Student: The binder covers a patch of ornithine cyclodeaminase made up of a short helix, nearby loops and the ends of strands. It is a 63-residue minibinder with three helices.

Target: MKRHATAHWSGNLADGTGSLTTQSGALSDHAYSFKARFEDESGTSGTNPEELLAAAHAGCFTMQLSHLLAENGTPATDLDTKCIVSVEPKDGGGFEITRSALTLTAVVEGIEQDDFDAIADKAKNGCPMSVALGAIDITLGTQLQ

Starting binder: SSMYEERRDELSTEVITALMAGDFESAEGYLRELIPVLKILGFTEPAEDAEAILRVVEEKLAS

In silico complex, binder last:
């Protein structure tokens, strides 16, 4: 199974602008630039590669967790995941992704805390995005309600 | 655009250019000028991001 996205870009990195299109149309000529990080009051005008990665990791982890909780006989009522992806300057110039930090709030009836903790950790380690990101630090914080 | 908006635009370009070149001394200088400008403009989240970048730059200069 394959999925695709395309990017267009004009100009240099510092002053250039581009657009992103995904196969599904979730993004369609959606603007992005490096400089937008400093030039938008909230930092949220357009998108960027790191927030798209954060969305992918949050989504992948949440789907994996939902599957594992159902296999345990304790399907989730609600799963809310936040992912923060860290990007830092690197020696020799450029940037690197250093961390993906997951925070989960879950409503799961009938599950014991120890079972929930083990299943959440299994989802973090086993989801395809976590495996693909194996070179960086991945953390998980949980709150079972 | 305001004088602060023009200054932010200029400094943002210089910061990005310096970081892409690995010129952390120049990046430090430009970041220290950019952060007050972002705060004056009310750009709280961009200012916090710039401060986080400056901390990494300072660590690299100290090593």

Tutor: All structures and effects on binding here come from a computer model, not from measurement. Each mutant is built on the current lead, the best design so far, and compared with it.

Student: Suppose the binder gets A21→L/L38→E/A50→E/I53→A. What happens to binding?

Tutor: It likely weakens greatly, and the model cannot place the binder reliably. L38, A50 and I53 originally lie by target F38, so adding charges and removing bulk may spoil that ring's surroundings, though no mutation is isolated.

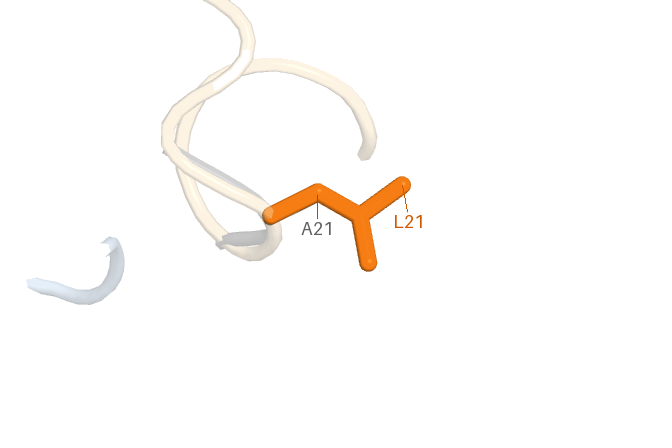
A21→L, with no target residue near enough to draw; close-ups show old side chains gray, new ones orange and target residues blue. Here and below, any dashes link polar atoms that lie close in one sampled model; the text goes by what most predictions agree on, which may be fewer bonds.

Student: In the model, does M20→H tighten or loosen the complex?

Tutor: Neither, to speak of. Methionine rests against target L13, G94 and F95. Histidine keeps L13 and gains a backbone hydrogen bond to G94, perhaps an even trade.

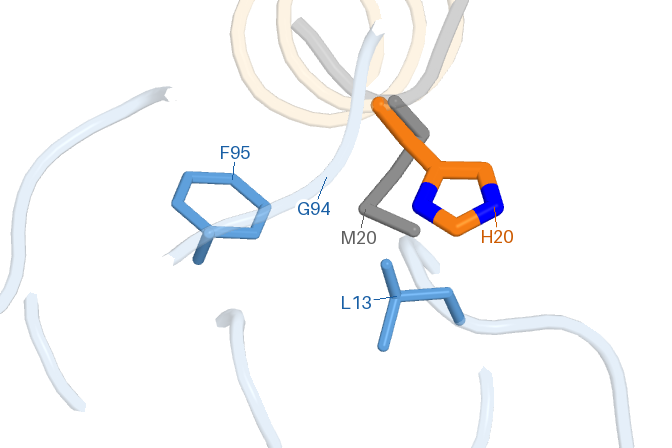
M20→H with target L13, G94 and F95.

Student: Would R8→W/D9→H/S12→L/L38→G hurt binding?

Tutor: No, likely no real effect. Position 9 loses its salt bridge to target K35 but also its repulsion from E39. W8 reaches target F38 as other residues let go, so gains and losses may cancel.

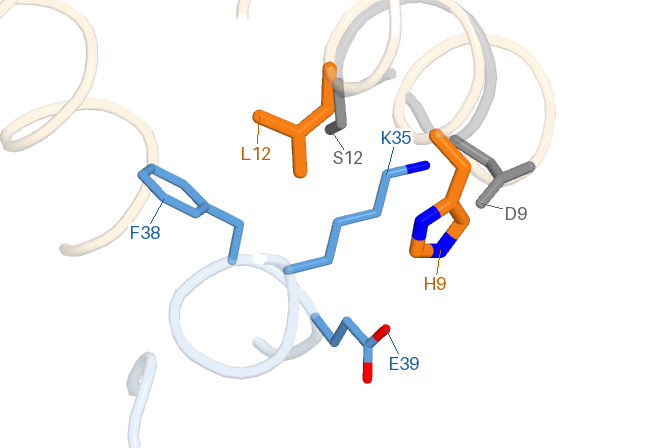
D9→H and S12→L with target K35, F38 and E39.

Student: Would F43→N bind any differently from the current lead?

Tutor: Essentially no differently, by prediction. The loop phenylalanine lies against target E39 and E41, while asparagine only grazes F38 and E41. Binder P46 picks up target R37, possibly compensating.

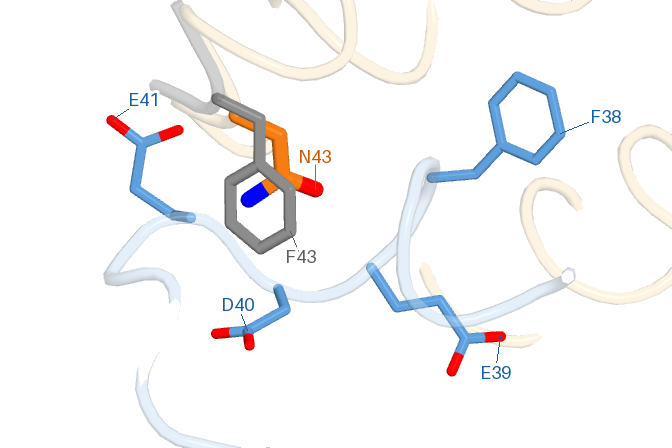
F43→N with target F38, E39, D40 and E41.

Student: Does D9→T/L19→F/E45→P/V56→A reduce the binder's hold?

Tutor: Yes, the predicted hold is reduced. Binder positions 9 and 13 lose their polar links to target K35, and position 56 loses target E88, while F19 keeps leucine's contacts. Fraying around K35 is one possible cause.

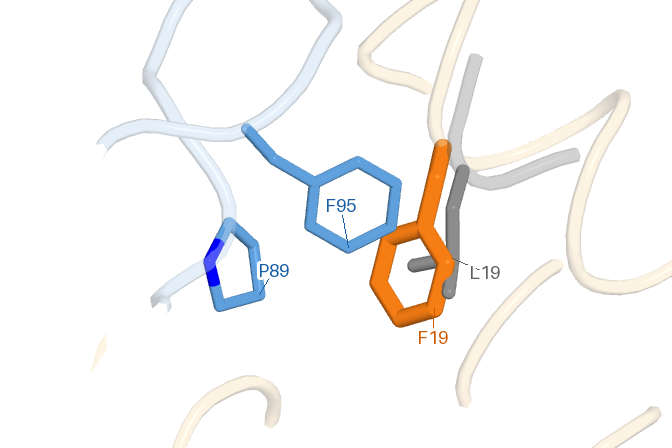
L19→F with target P89 and F95.

Student: True or false: M20→A would boost affinity.

Tutor: True, predicted affinity rises, and this becomes the current lead. Alanine gives up methionine's packing but hydrogen-bonds through its backbone to target G94, while binder F24 reaches target P89. Histidine does both without benefit, so small size may be what lets helix 1 settle.

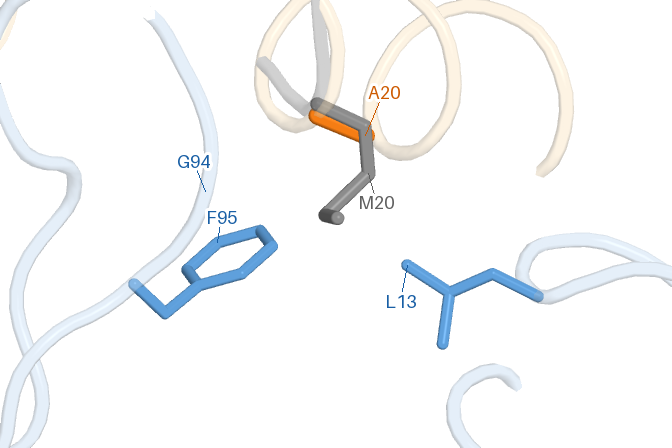
M20→A with target L13, G94 and F95.

Student: Suppose we introduce L38→R/P46→E/V56→T/K60→G. What happens?

Tutor: Binding probably weakens sharply. R38 trades packing on target F38 for a hydrogen bond to its backbone, E46 puts negative charge beside target E41, and G60 loses the salt bridge to target D91. Any of these could contribute.

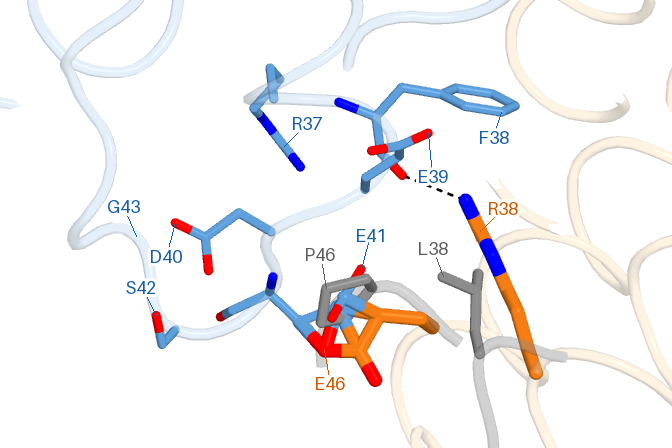
P46→E and L38→R with target R37 through G43.

Student: In the model, does A20→Y tighten or loosen the complex?

Tutor: It loosens it. Tyrosine restores contact with target L13 and F95 but loses the backbone hydrogen bond to G94. Its bulk may prop the helix away.

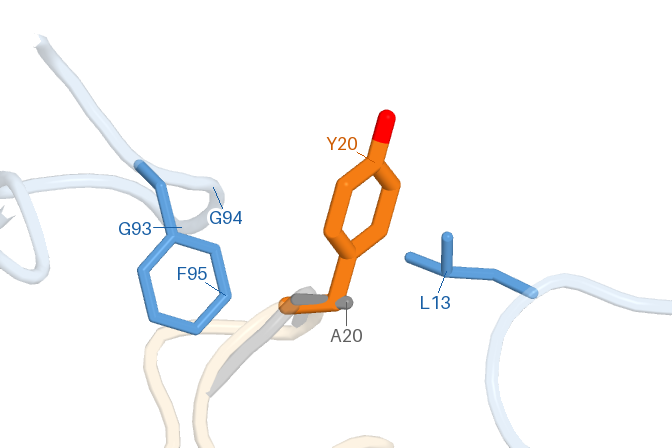
A20→Y with target L13, G93, G94 and F95.

Student: Would R8→L hurt binding?

Tutor: No, it should help, and it joins A20 in the current lead. Arginine merely brushes target F38 and E39, whereas leucine sits against F38, plausibly a better nonpolar partner for the ring.

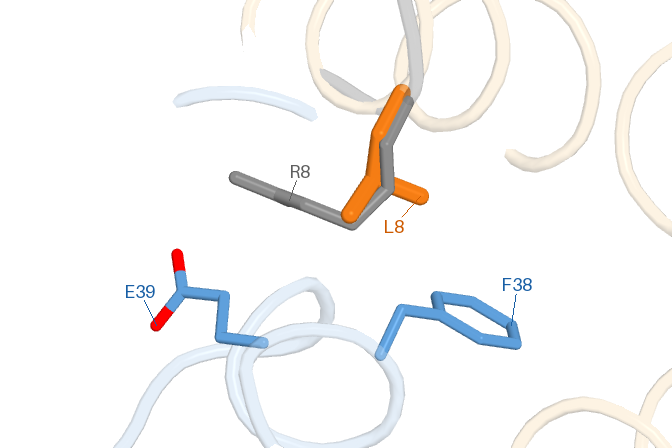
R8→L with target F38 and E39.

Student: Would F43→L bind any differently?

Tutor: Yes, more weakly in the model. Phenylalanine spans target E39, D40 and E41, a stretch leucine hardly reaches. Yet asparagine is tolerated in an earlier lead, so lost contact alone doesn't explain it.

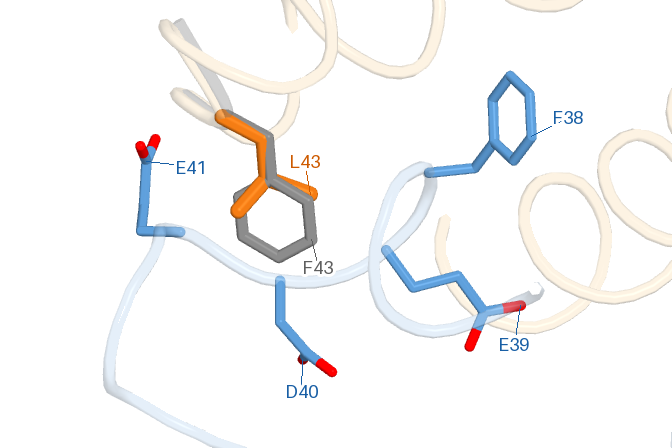
F43→L with target F38, E39, D40 and E41.

Student: Does I16→V reduce the hold?

Tutor: Yes, it is predicted to. Both side chains meet target L13, A14 and F34, but valine, one carbon smaller, probably fills that hydrophobic spot less well. Binder S12 also slips off target K35.

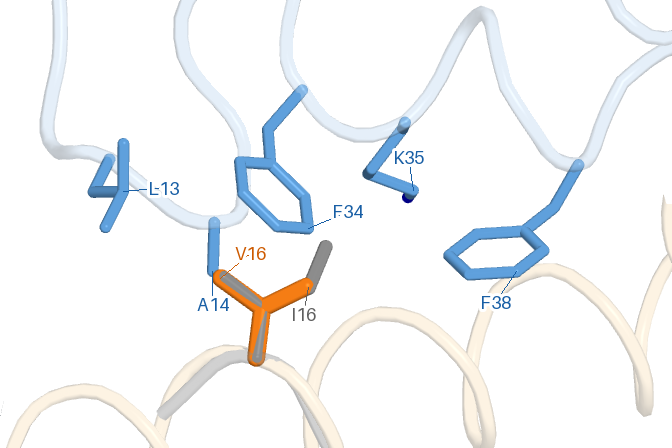
I16→V with target L13, A14, F34, K35 and F38.

Student: True or false: T17→F would boost affinity.

Tutor: False; predicted affinity falls. Threonine skims target A14, while phenylalanine presses on N12 and A14. Binder S12 and T13 lose packing on target K35 and D15, suggesting the ring displaces its own helix.

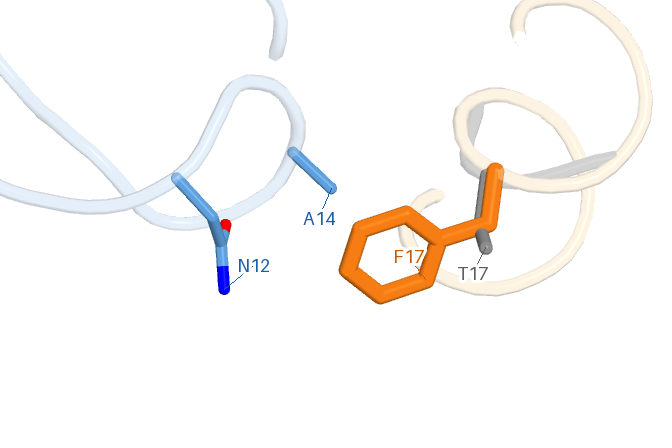
T17→F with target N12 and A14.

Student: Suppose L38→Q is introduced. What happens?

Tutor: Binding probably weakens. Glutamine, on helix 2, replaces leucine's packing on target F38 with a hydrogen bond to its backbone. A long polar group may suit this spot poorly; simply losing leucine is tolerated in the mutant containing G38.

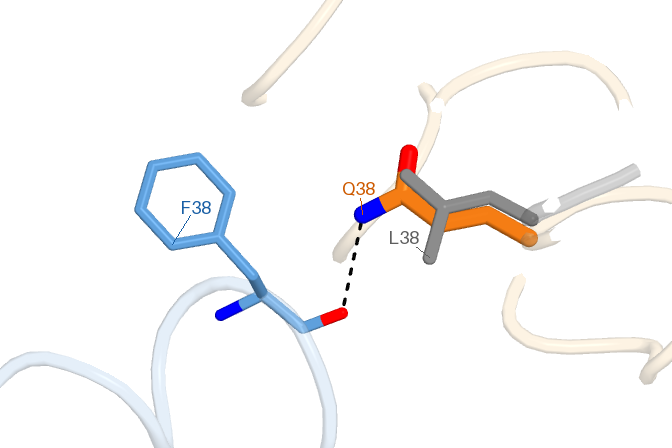
L38→Q with target F38.

Student: In the model, does P46→E tighten or loosen the complex?

Tutor: It loosens it greatly. Proline nestles against target R37, F38, E41 and S42, and glutamate keeps only F38. A flexible, negative side chain probably fits badly by this acidic loop, and proline may also shape the start of helix 3.

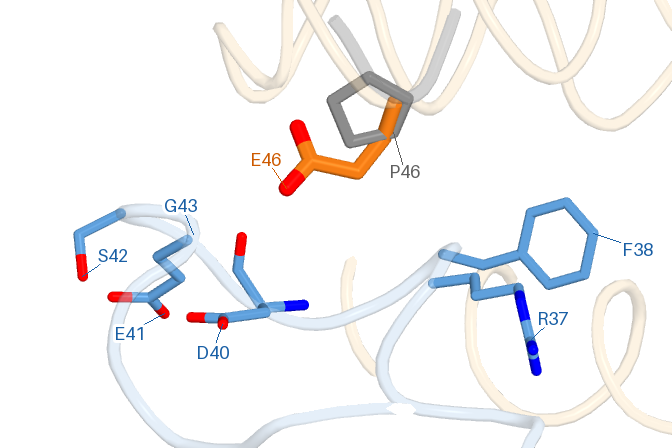
P46→E with target R37, F38, D40, E41, S42 and G43.

Student: Would E14→K/P36→E/A50→V/I53→W hurt binding?

Tutor: No, it should help, and all four enter the current lead. Isoleucine just grazes target P89, but tryptophan lies against F34, F38, P89 and F95 and hydrogen-bonds to the V87 backbone. V50 newly reaches target F38, while positions 14 and 36 make no lasting contact. Filling the hydrophobic patch is a plausible reason, though no single mutation can be credited.

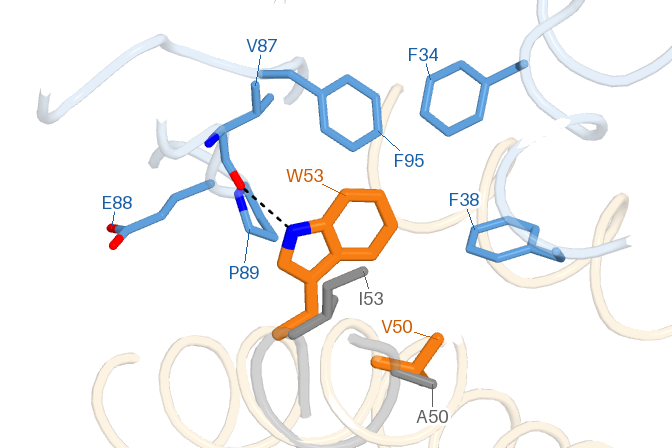
I53→W and A50→V with target F34, F38, V87, E88, P89 and F95.

Student: Would E58→K bind any differently?

Tutor: Essentially no differently, by prediction. Neither side chain stays in touch with the target, which probably explains why reversing the charge matters little.

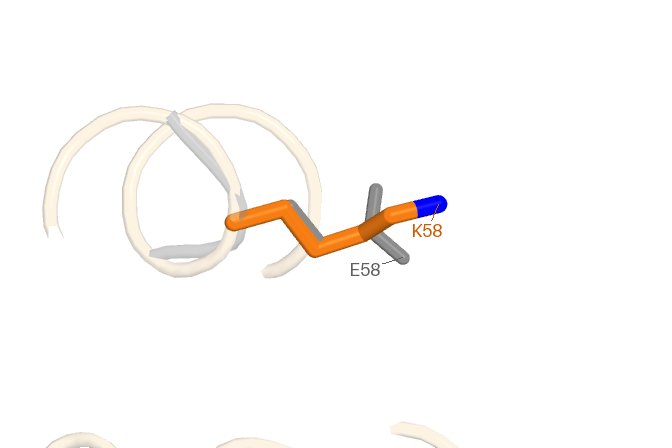
E58→K, with no target residue near enough to draw.

Student: Does A18→S reduce the hold?

Tutor: No, the modelled hold is about the same. Neither residue engages the target. Binder L8 and T13 lose some packing, at no evident cost.

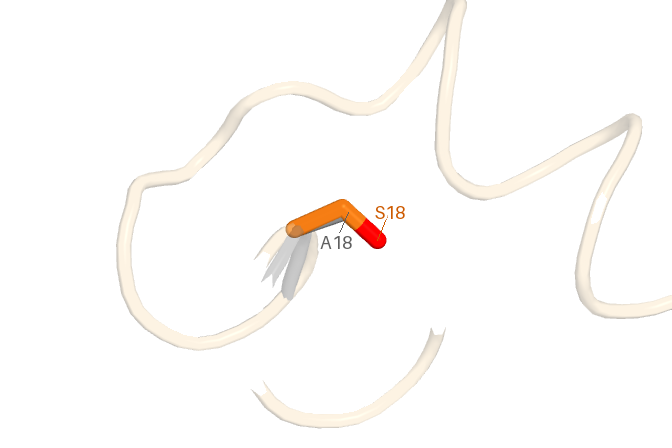
A18→S, with no target residue near enough to draw.

Student: True or false: L38→K/P46→V/V56→I/K60→A would boost affinity.

Tutor: False; predicted affinity drops steeply. K38 hydrogen-bonds to the target F38 backbone, V46 retains only target E41, and A60 loses the salt bridge to target D91. I56 keeps valine's contacts. This echoes earlier losses at 38 and 46, but the causes cannot be separated.

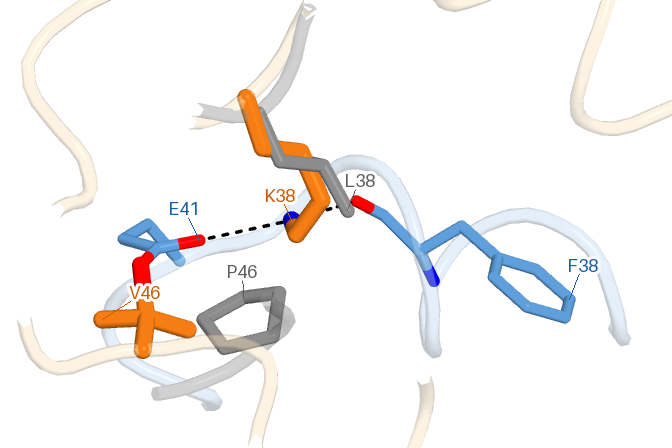
P46→V and L38→K with target F38 and E41, the old binder laid onto the new pose.

Student: Which design comes out best?

Tutor: The one carrying R8→L/E14→K/M20→A/P36→E/A50→V/I53→W. It is predicted to bind far better than the start, with a confidently modelled interface.

Final binder: SSMYEERLDELSTKVITALAAGDFESAEGYLRELIEVLKILGFTEPAEDVEAWLRVVEEKLAS

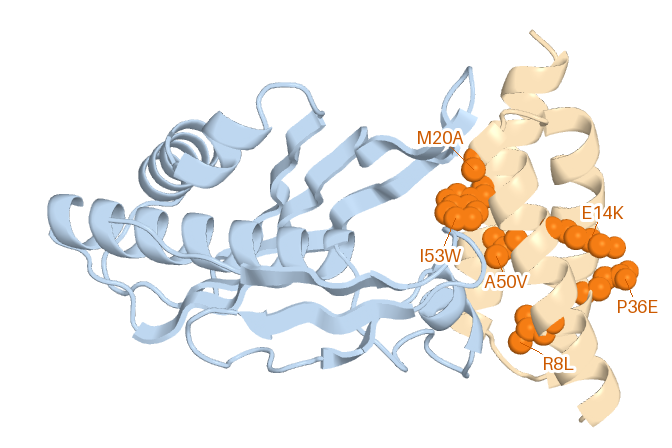
The whole final complex, target pale blue and binder pale orange, with side chains that differ from the start as orange spheres.

Student: So what does this target want from a binder?

Tutor: The predictions favor nonpolar cover for target F34, F38, P89 and F95: leucine at binder position 8, isoleucine at 16 and, on joint evidence, valine at 50 with tryptophan at 53. They favor a small alanine at 20 beside target G94, proline at 46 against the acidic loop, and keeping L38 and F43. Binder D9, T13 and K60 supply polar links to target K35, D15 and D91, though none is tested alone.

The predictions disfavor bulky rings at 17 and 20, a smaller side chain at 16, leucine at 43, long polar side chains at 38 and, most strongly among single mutations, glutamate at 46. More contact is not always better here: size has to match the spot.